Engineer: The target is a GntR family transcriptional regulator from Pseudomonadota.

Target sequence: MRESMNQSSDPDQDIAQQPPAEAVEAAGEDLISSADRAYKIIEARIVQLKYPPGHALSEHQLSRELGISRTPVREAFRRLAVEQLVEILPRKGAFVTEIKINQYLHLLDLRQQLETFMAVRAAKRATPQQRQAMATLAQELRDGIMEPEQAIFVFADRAYKDILVEASRNPFVGGIIAPMHALSRRFWYYYRDQWTEGEAEVAIKRHLALMDAVAIGDEAATHTAVQNLFSYLEGFARRIMDSEYKI

Starting minibinder sequence: SPSRKEIQAMARYARLYADFTGSRNAAELARLLERYLADGSGPADIQAFFDRVPNPSRYIAEIKEVLGAP

Analyst: All structures and binding effects here are computed predictions, not experimental measurements.

Engineer: What does L16→T do in the binder's first helix?

Analyst: Predicted binding is stronger, so this mutant becomes the running best. Leucine lies against target V154, F155 and A159, while threonine touches R158 and A159. The pose shifts: binder K5 gains a hydrogen bond to the backbone of target D143, and binder R12 leaves target I145. The benefit may come from that resettling as much as from threonine itself.

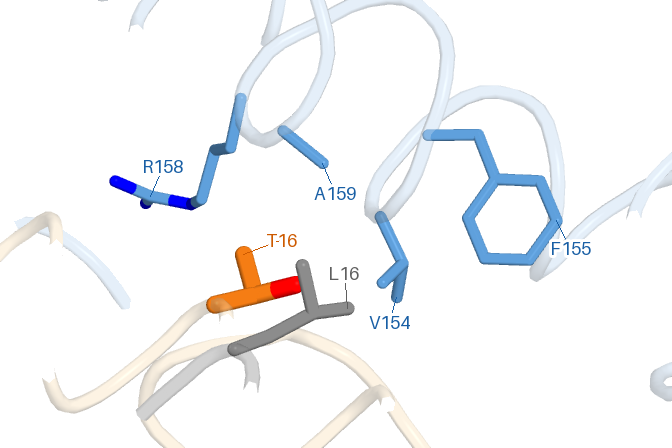
L16→T is shown near target V154, F155, R158 and A159, with the old side chain gray, the new one orange and target residues blue. Throughout, dashed lines are the polar contacts of just the one model drawn; only those that persist from model to model count as bonds in the text.

Engineer: With T16 kept, what about P70→L at the binder's end?

Analyst: It ranks far worse. The loop proline rests against target Q150, and with leucine the binder cannot be placed reliably. Proline's rigid ring may help position the tail.

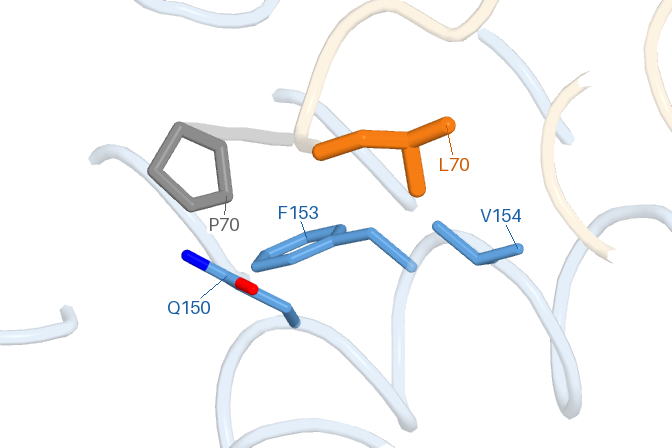
P70→L is overlaid on the earlier pose beside target Q150, F153 and V154.

Engineer: And Y17→N in helix 1?

Analyst: Predicted binding is much weaker. Tyrosine contacts target I32, whereas the mutant has no dependable binding arrangement. A short, polar asparagine is probably a poor substitute for a ring against that hydrophobic side chain.

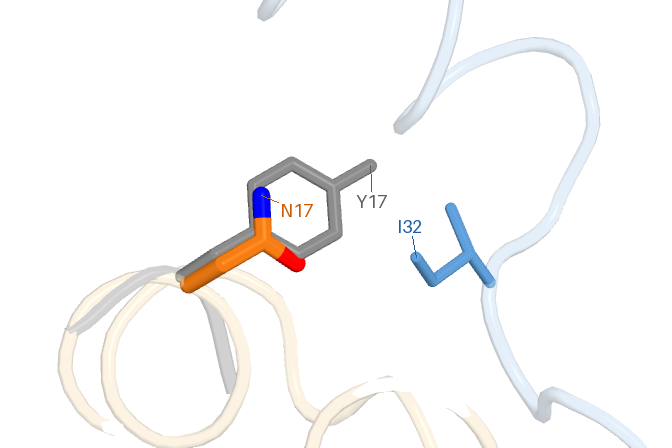
Y17→N is superimposed on the earlier pose next to target I32.

Engineer: How does E65→P fare in helix 4?

Analyst: It ranks far below the running best. Glutamate forms salt bridges with target R45 and K50, and its backbone hydrogen-bonds to target Q48. The mutant's placement is uncertain. Proline removes the charge and tends to disrupt helices, and either could contribute.

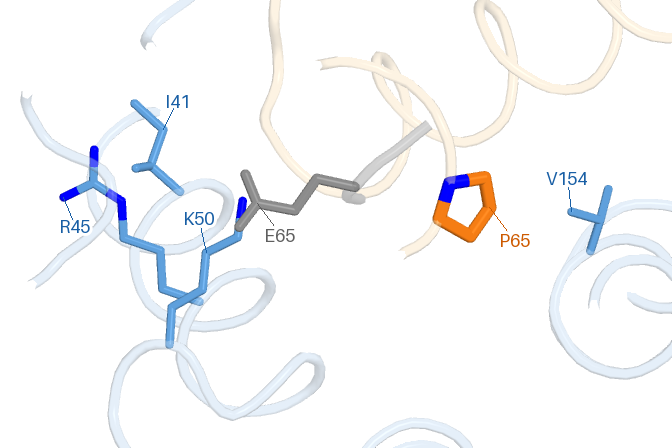
E65→P appears with target I41, R45, K50 and V154.

Engineer: What happens with F20→E in helix 1?

Analyst: Predicted binding is greatly improved, and E20 joins T16 in the running best. Phenylalanine lies against target K40 and R158, while glutamate forms salt bridges with both. Pairing with those positive charges apparently outweighs having the negative target D162 nearby. Target R158 also trades its contact with binder T16 for one with binder L67.

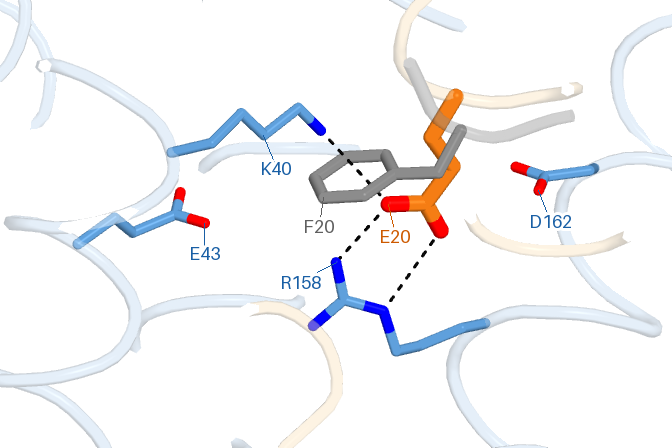
F20→E is drawn among target K40, E43, R158 and D162.

Engineer: What about R12→I together with E20→W, both in helix 1?

Analyst: The pair ranks far worse. Binder R12 touches target L137, M146 and F155 and forms a salt bridge with E140. Isoleucine touches target E140, I145, M146 and F155 but cannot pair charges. Tryptophan likewise meets target K40 and R158 without the salt bridges. Lost charge pairing is a plausible cause, though neither replacement can be blamed separately.

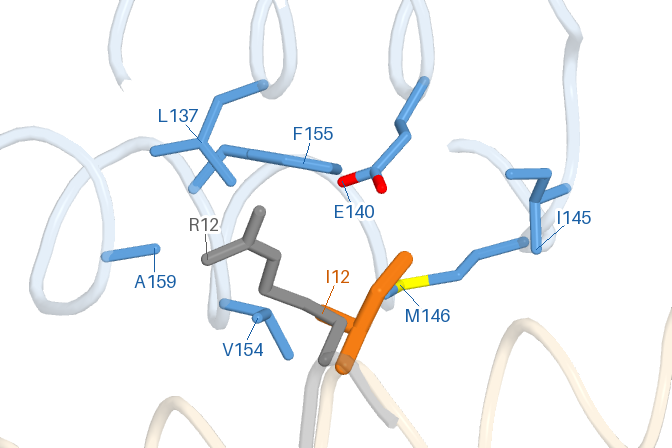
R12→I is shown with target L137, E140, I145, M146 and F155.

Engineer: And S23→Y, in the loop after helix 1?

Analyst: Predicted binding is sharply reduced. Serine hydrogen-bonds to target D30, and the tyrosine mutant yields no trustworthy complex. Tyrosine also has a hydroxyl, but its bulky ring may hold that group too far out for the same bond.

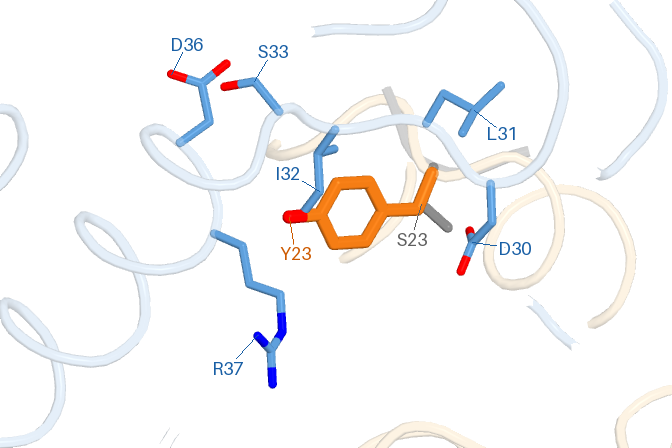
S23→Y is laid onto the earlier pose near target D30, L31, I32 and R37.

Engineer: How does Q8→F in helix 1 compare?

Analyst: It ranks worse. Both side chains touch target I145, so the ring finds no new partner. Binder K5 moves its hydrogen bond from the backbone of target D143 to that of G144, and binder V66 loses its backbone hydrogen bond to target R158. The cost may lie in these indirect changes.

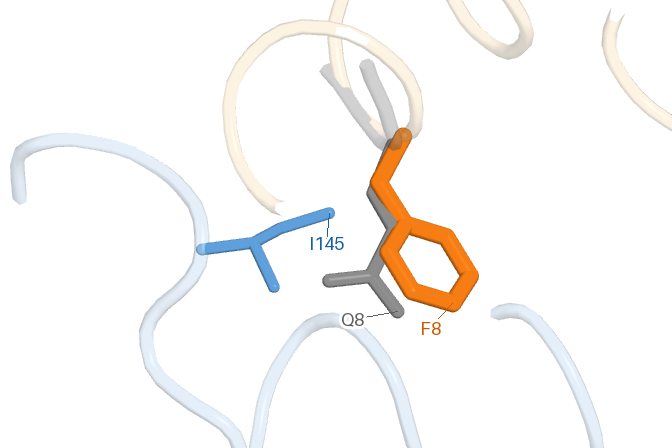
Q8→F is pictured beside target I145.

Engineer: What does E65→L do?

Analyst: Predicted binding is far weaker. Leucine keeps the backbone hydrogen bond to target Q48 and touches A44 and K50, but the salt bridges to target R45 and K50 disappear. Binder V66 also loses its backbone bond to target R158. Since leucine suits helices, this suggests that glutamate's charge matters.

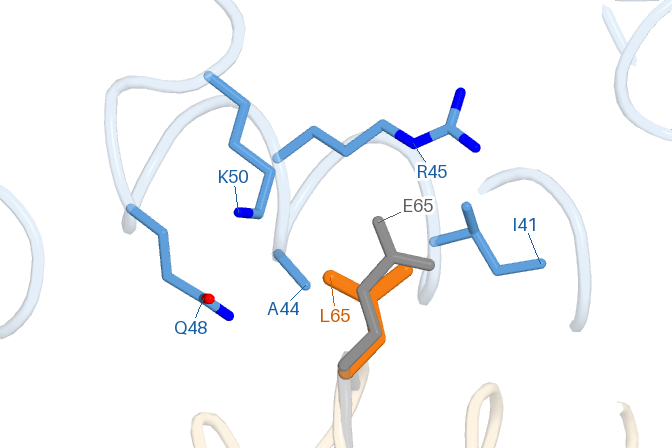
E65→L is drawn with target I41, A44, R45, Q48 and K50.

Engineer: And R12→F?

Analyst: This mutant ranks far worse, and its position on the target is unresolved. Arginine offers both a long stem for target L137, M146 and F155 and a charged tip for E140. Phenylalanine is rigid and uncharged, so it probably cannot fill both roles.

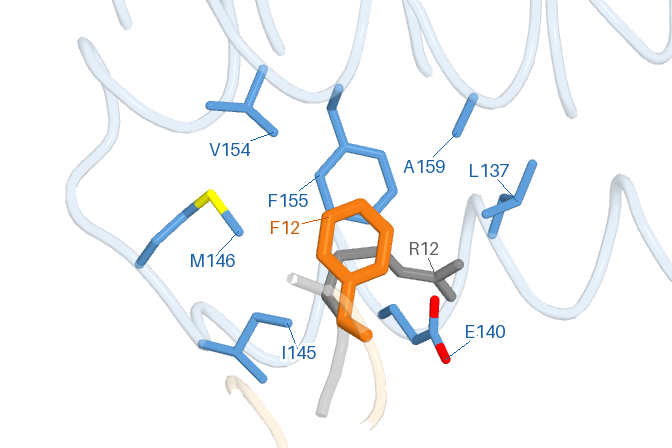
R12→F appears among target L137, E140, I145, M146 and F155.

Engineer: What about A9→V with Y13→L, a turn apart on helix 1?

Analyst: Predicted binding is improved, and both are carried forward with T16 and E20. Binder A9 touches target M146, while valine meets I145. Binder Y13 contacts target M146 and V154 and hydrogen-bonds to Q150, whereas leucine only grazes the first two. Elsewhere, binder K5 loses its bond to target D143, binder R12 leaves target M146, and binder E20 meets target D162. These contacts do not readily explain the gain, and neither replacement can take the credit alone.

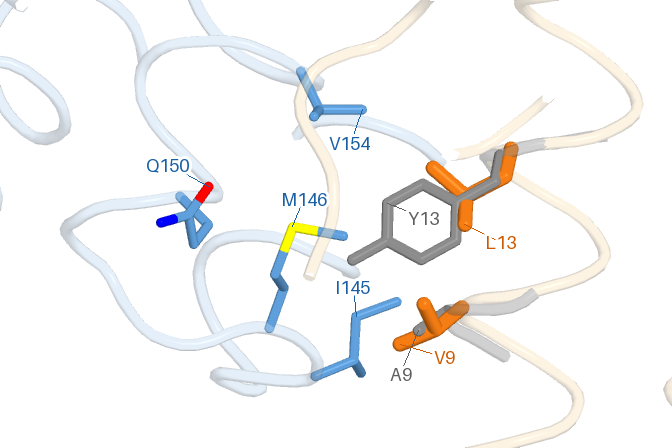
A9→V and Y13→L are shown with target I145, M146, Q150 and V154.

Engineer: How does E62→Y fare in helix 4?

Analyst: Predicted binding is greatly reduced. Glutamate sits against target R37 and I41 and forms a salt bridge with R37. No reliable pose emerges with tyrosine. The negative charge may be especially useful because binder R58 puts a positive charge close to that same target arginine.

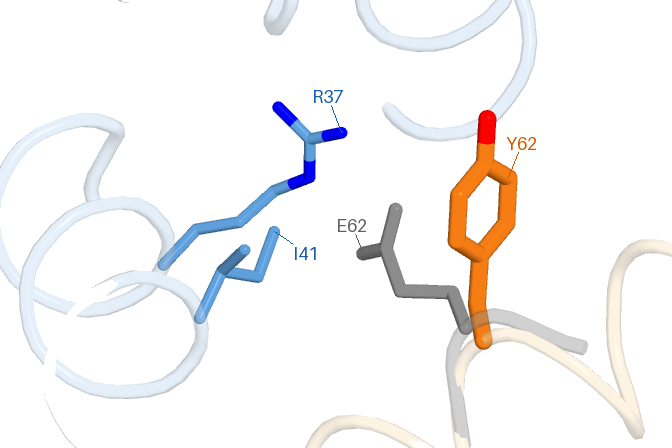
E62→Y is overlaid on the earlier pose beside target R37 and I41.

Engineer: What happens with R12→H?

Analyst: It ranks worse than the running best. Histidine retains contact with target F155 but loses L137 and the salt bridge to E140. The pose shifts, and binder V9 picks up target M146. Being shorter and mostly neutral, histidine seems to lack the reach and charge this site favors.

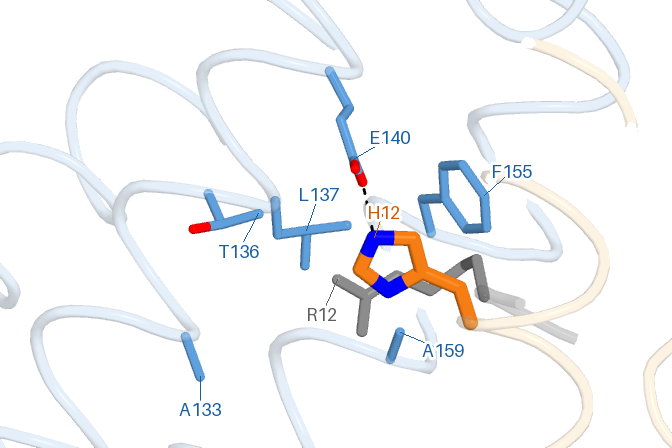
R12→H is pictured near target L137, E140, F155 and A159.

Engineer: And R24→P, at the start of helix 2?

Analyst: Predicted binding is essentially unchanged, so the running best keeps R24. Arginine leans on target L31, while proline just brushes D30 and L31. Binder D19 also comes near the like-charged target D162. The arginine's contact appears to add little, and proline is often tolerated where a helix begins.

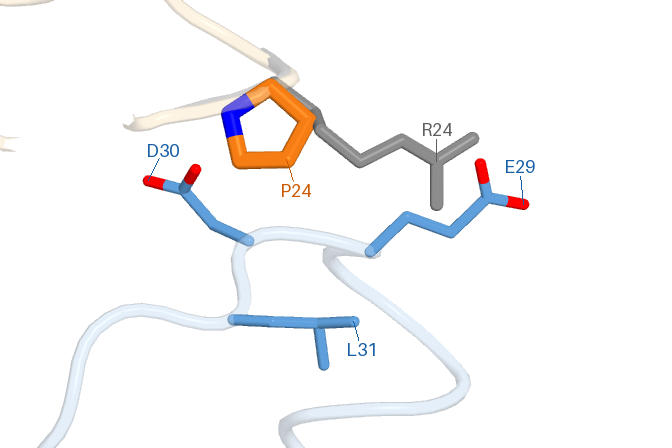
R24→P is drawn beside target E29, D30 and L31.

Engineer: How does E65→D compare?

Analyst: It ranks far worse. Aspartate preserves the salt bridge to target K50 and the backbone bond to Q48, but loses all contact with R45. Binder N25 also loses its backbone bond to target D30. Charge alone thus seems insufficient: glutamate's extra methylene probably lets it reach both positive partners.

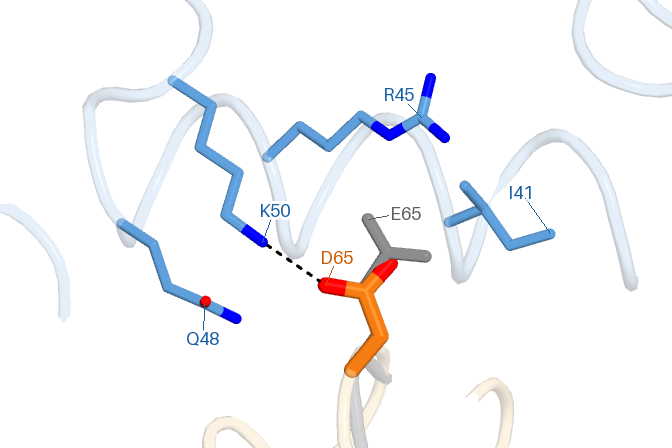
E65→D appears with target I41, R45, Q48 and K50.

Engineer: What about K5→S in helix 1 with N25→E in helix 2?

Analyst: Predicted binding is much weaker, and the complex has no well-defined arrangement. In the running best, binder K5 hydrogen-bonds to the backbone of target G144 and touches I145. Binder N25 bonds to the backbone of target G28 and, through its own backbone, to D30. Serine may be too short, and glutamate may repel target D30, but their effects cannot be separated.

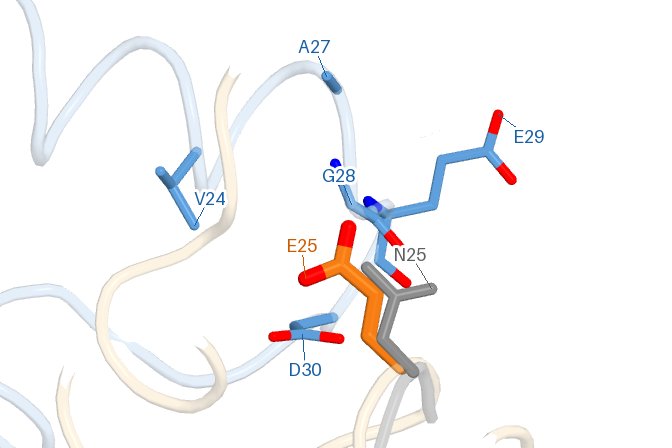
N25→E is superimposed on the earlier pose near target A27, G28, E29 and D30.

Engineer: And L67→W in helix 4?

Analyst: That mutant ranks far worse. Both leucine and tryptophan rest against target R158, and binder V9 and L13 even gain contact with target M146. The larger ring might be awkward to accommodate, but the contacts do not explain the drop.

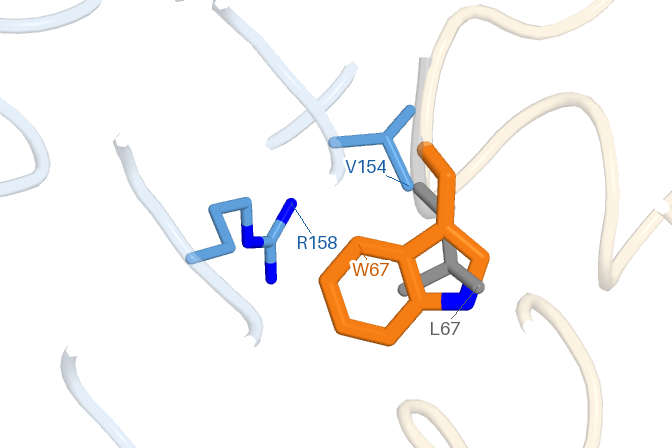
L67→W is shown beside target V154 and R158.

Engineer: Which design ranks best overall?

Analyst: The one carrying A9→V, Y13→L, L16→T and F20→E. It ranks far better than the start, and its interface is predicted with confidence.

Its sequence is: SPSRKEIQVMARLARTYADETGSRNAAELARLLERYLADGSGPADIQAFFDRVPNPSRYIAEIKEVLGAP

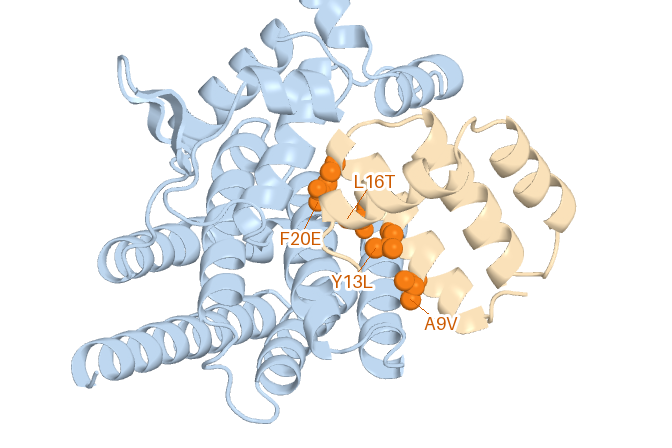
The whole final complex has the target in pale blue and the binder in pale orange, with side chains that differ from the start as orange spheres.

Engineer: What does this target want from a binder?

Analyst: The predictions favor complementary charges on side chains long enough to reach their partners. That means glutamate at binder position 20 for target K40 and R158, at 62 for target R37, and at 65 for target R45 and K50. At binder position 12 they favor arginine, which pairs with target E140 while lying against L137 and F155.

Around those charges, they favor compact polar residues near target D30, with the evidence clearer for binder S23 than for N25. Threonine is preferred to leucine at binder position 16, and V9 with L13 is favored as a pair. Binder Y17, L67 and P70 each outrank the one alternative tried, while position 24 tolerates proline.

The predictions argue against swapping salt bridges for hydrophobic contact, and against shortening binder E65 or putting proline there. They also disfavor new aromatic rings at binder positions 8, 12, 23, 62 and 67.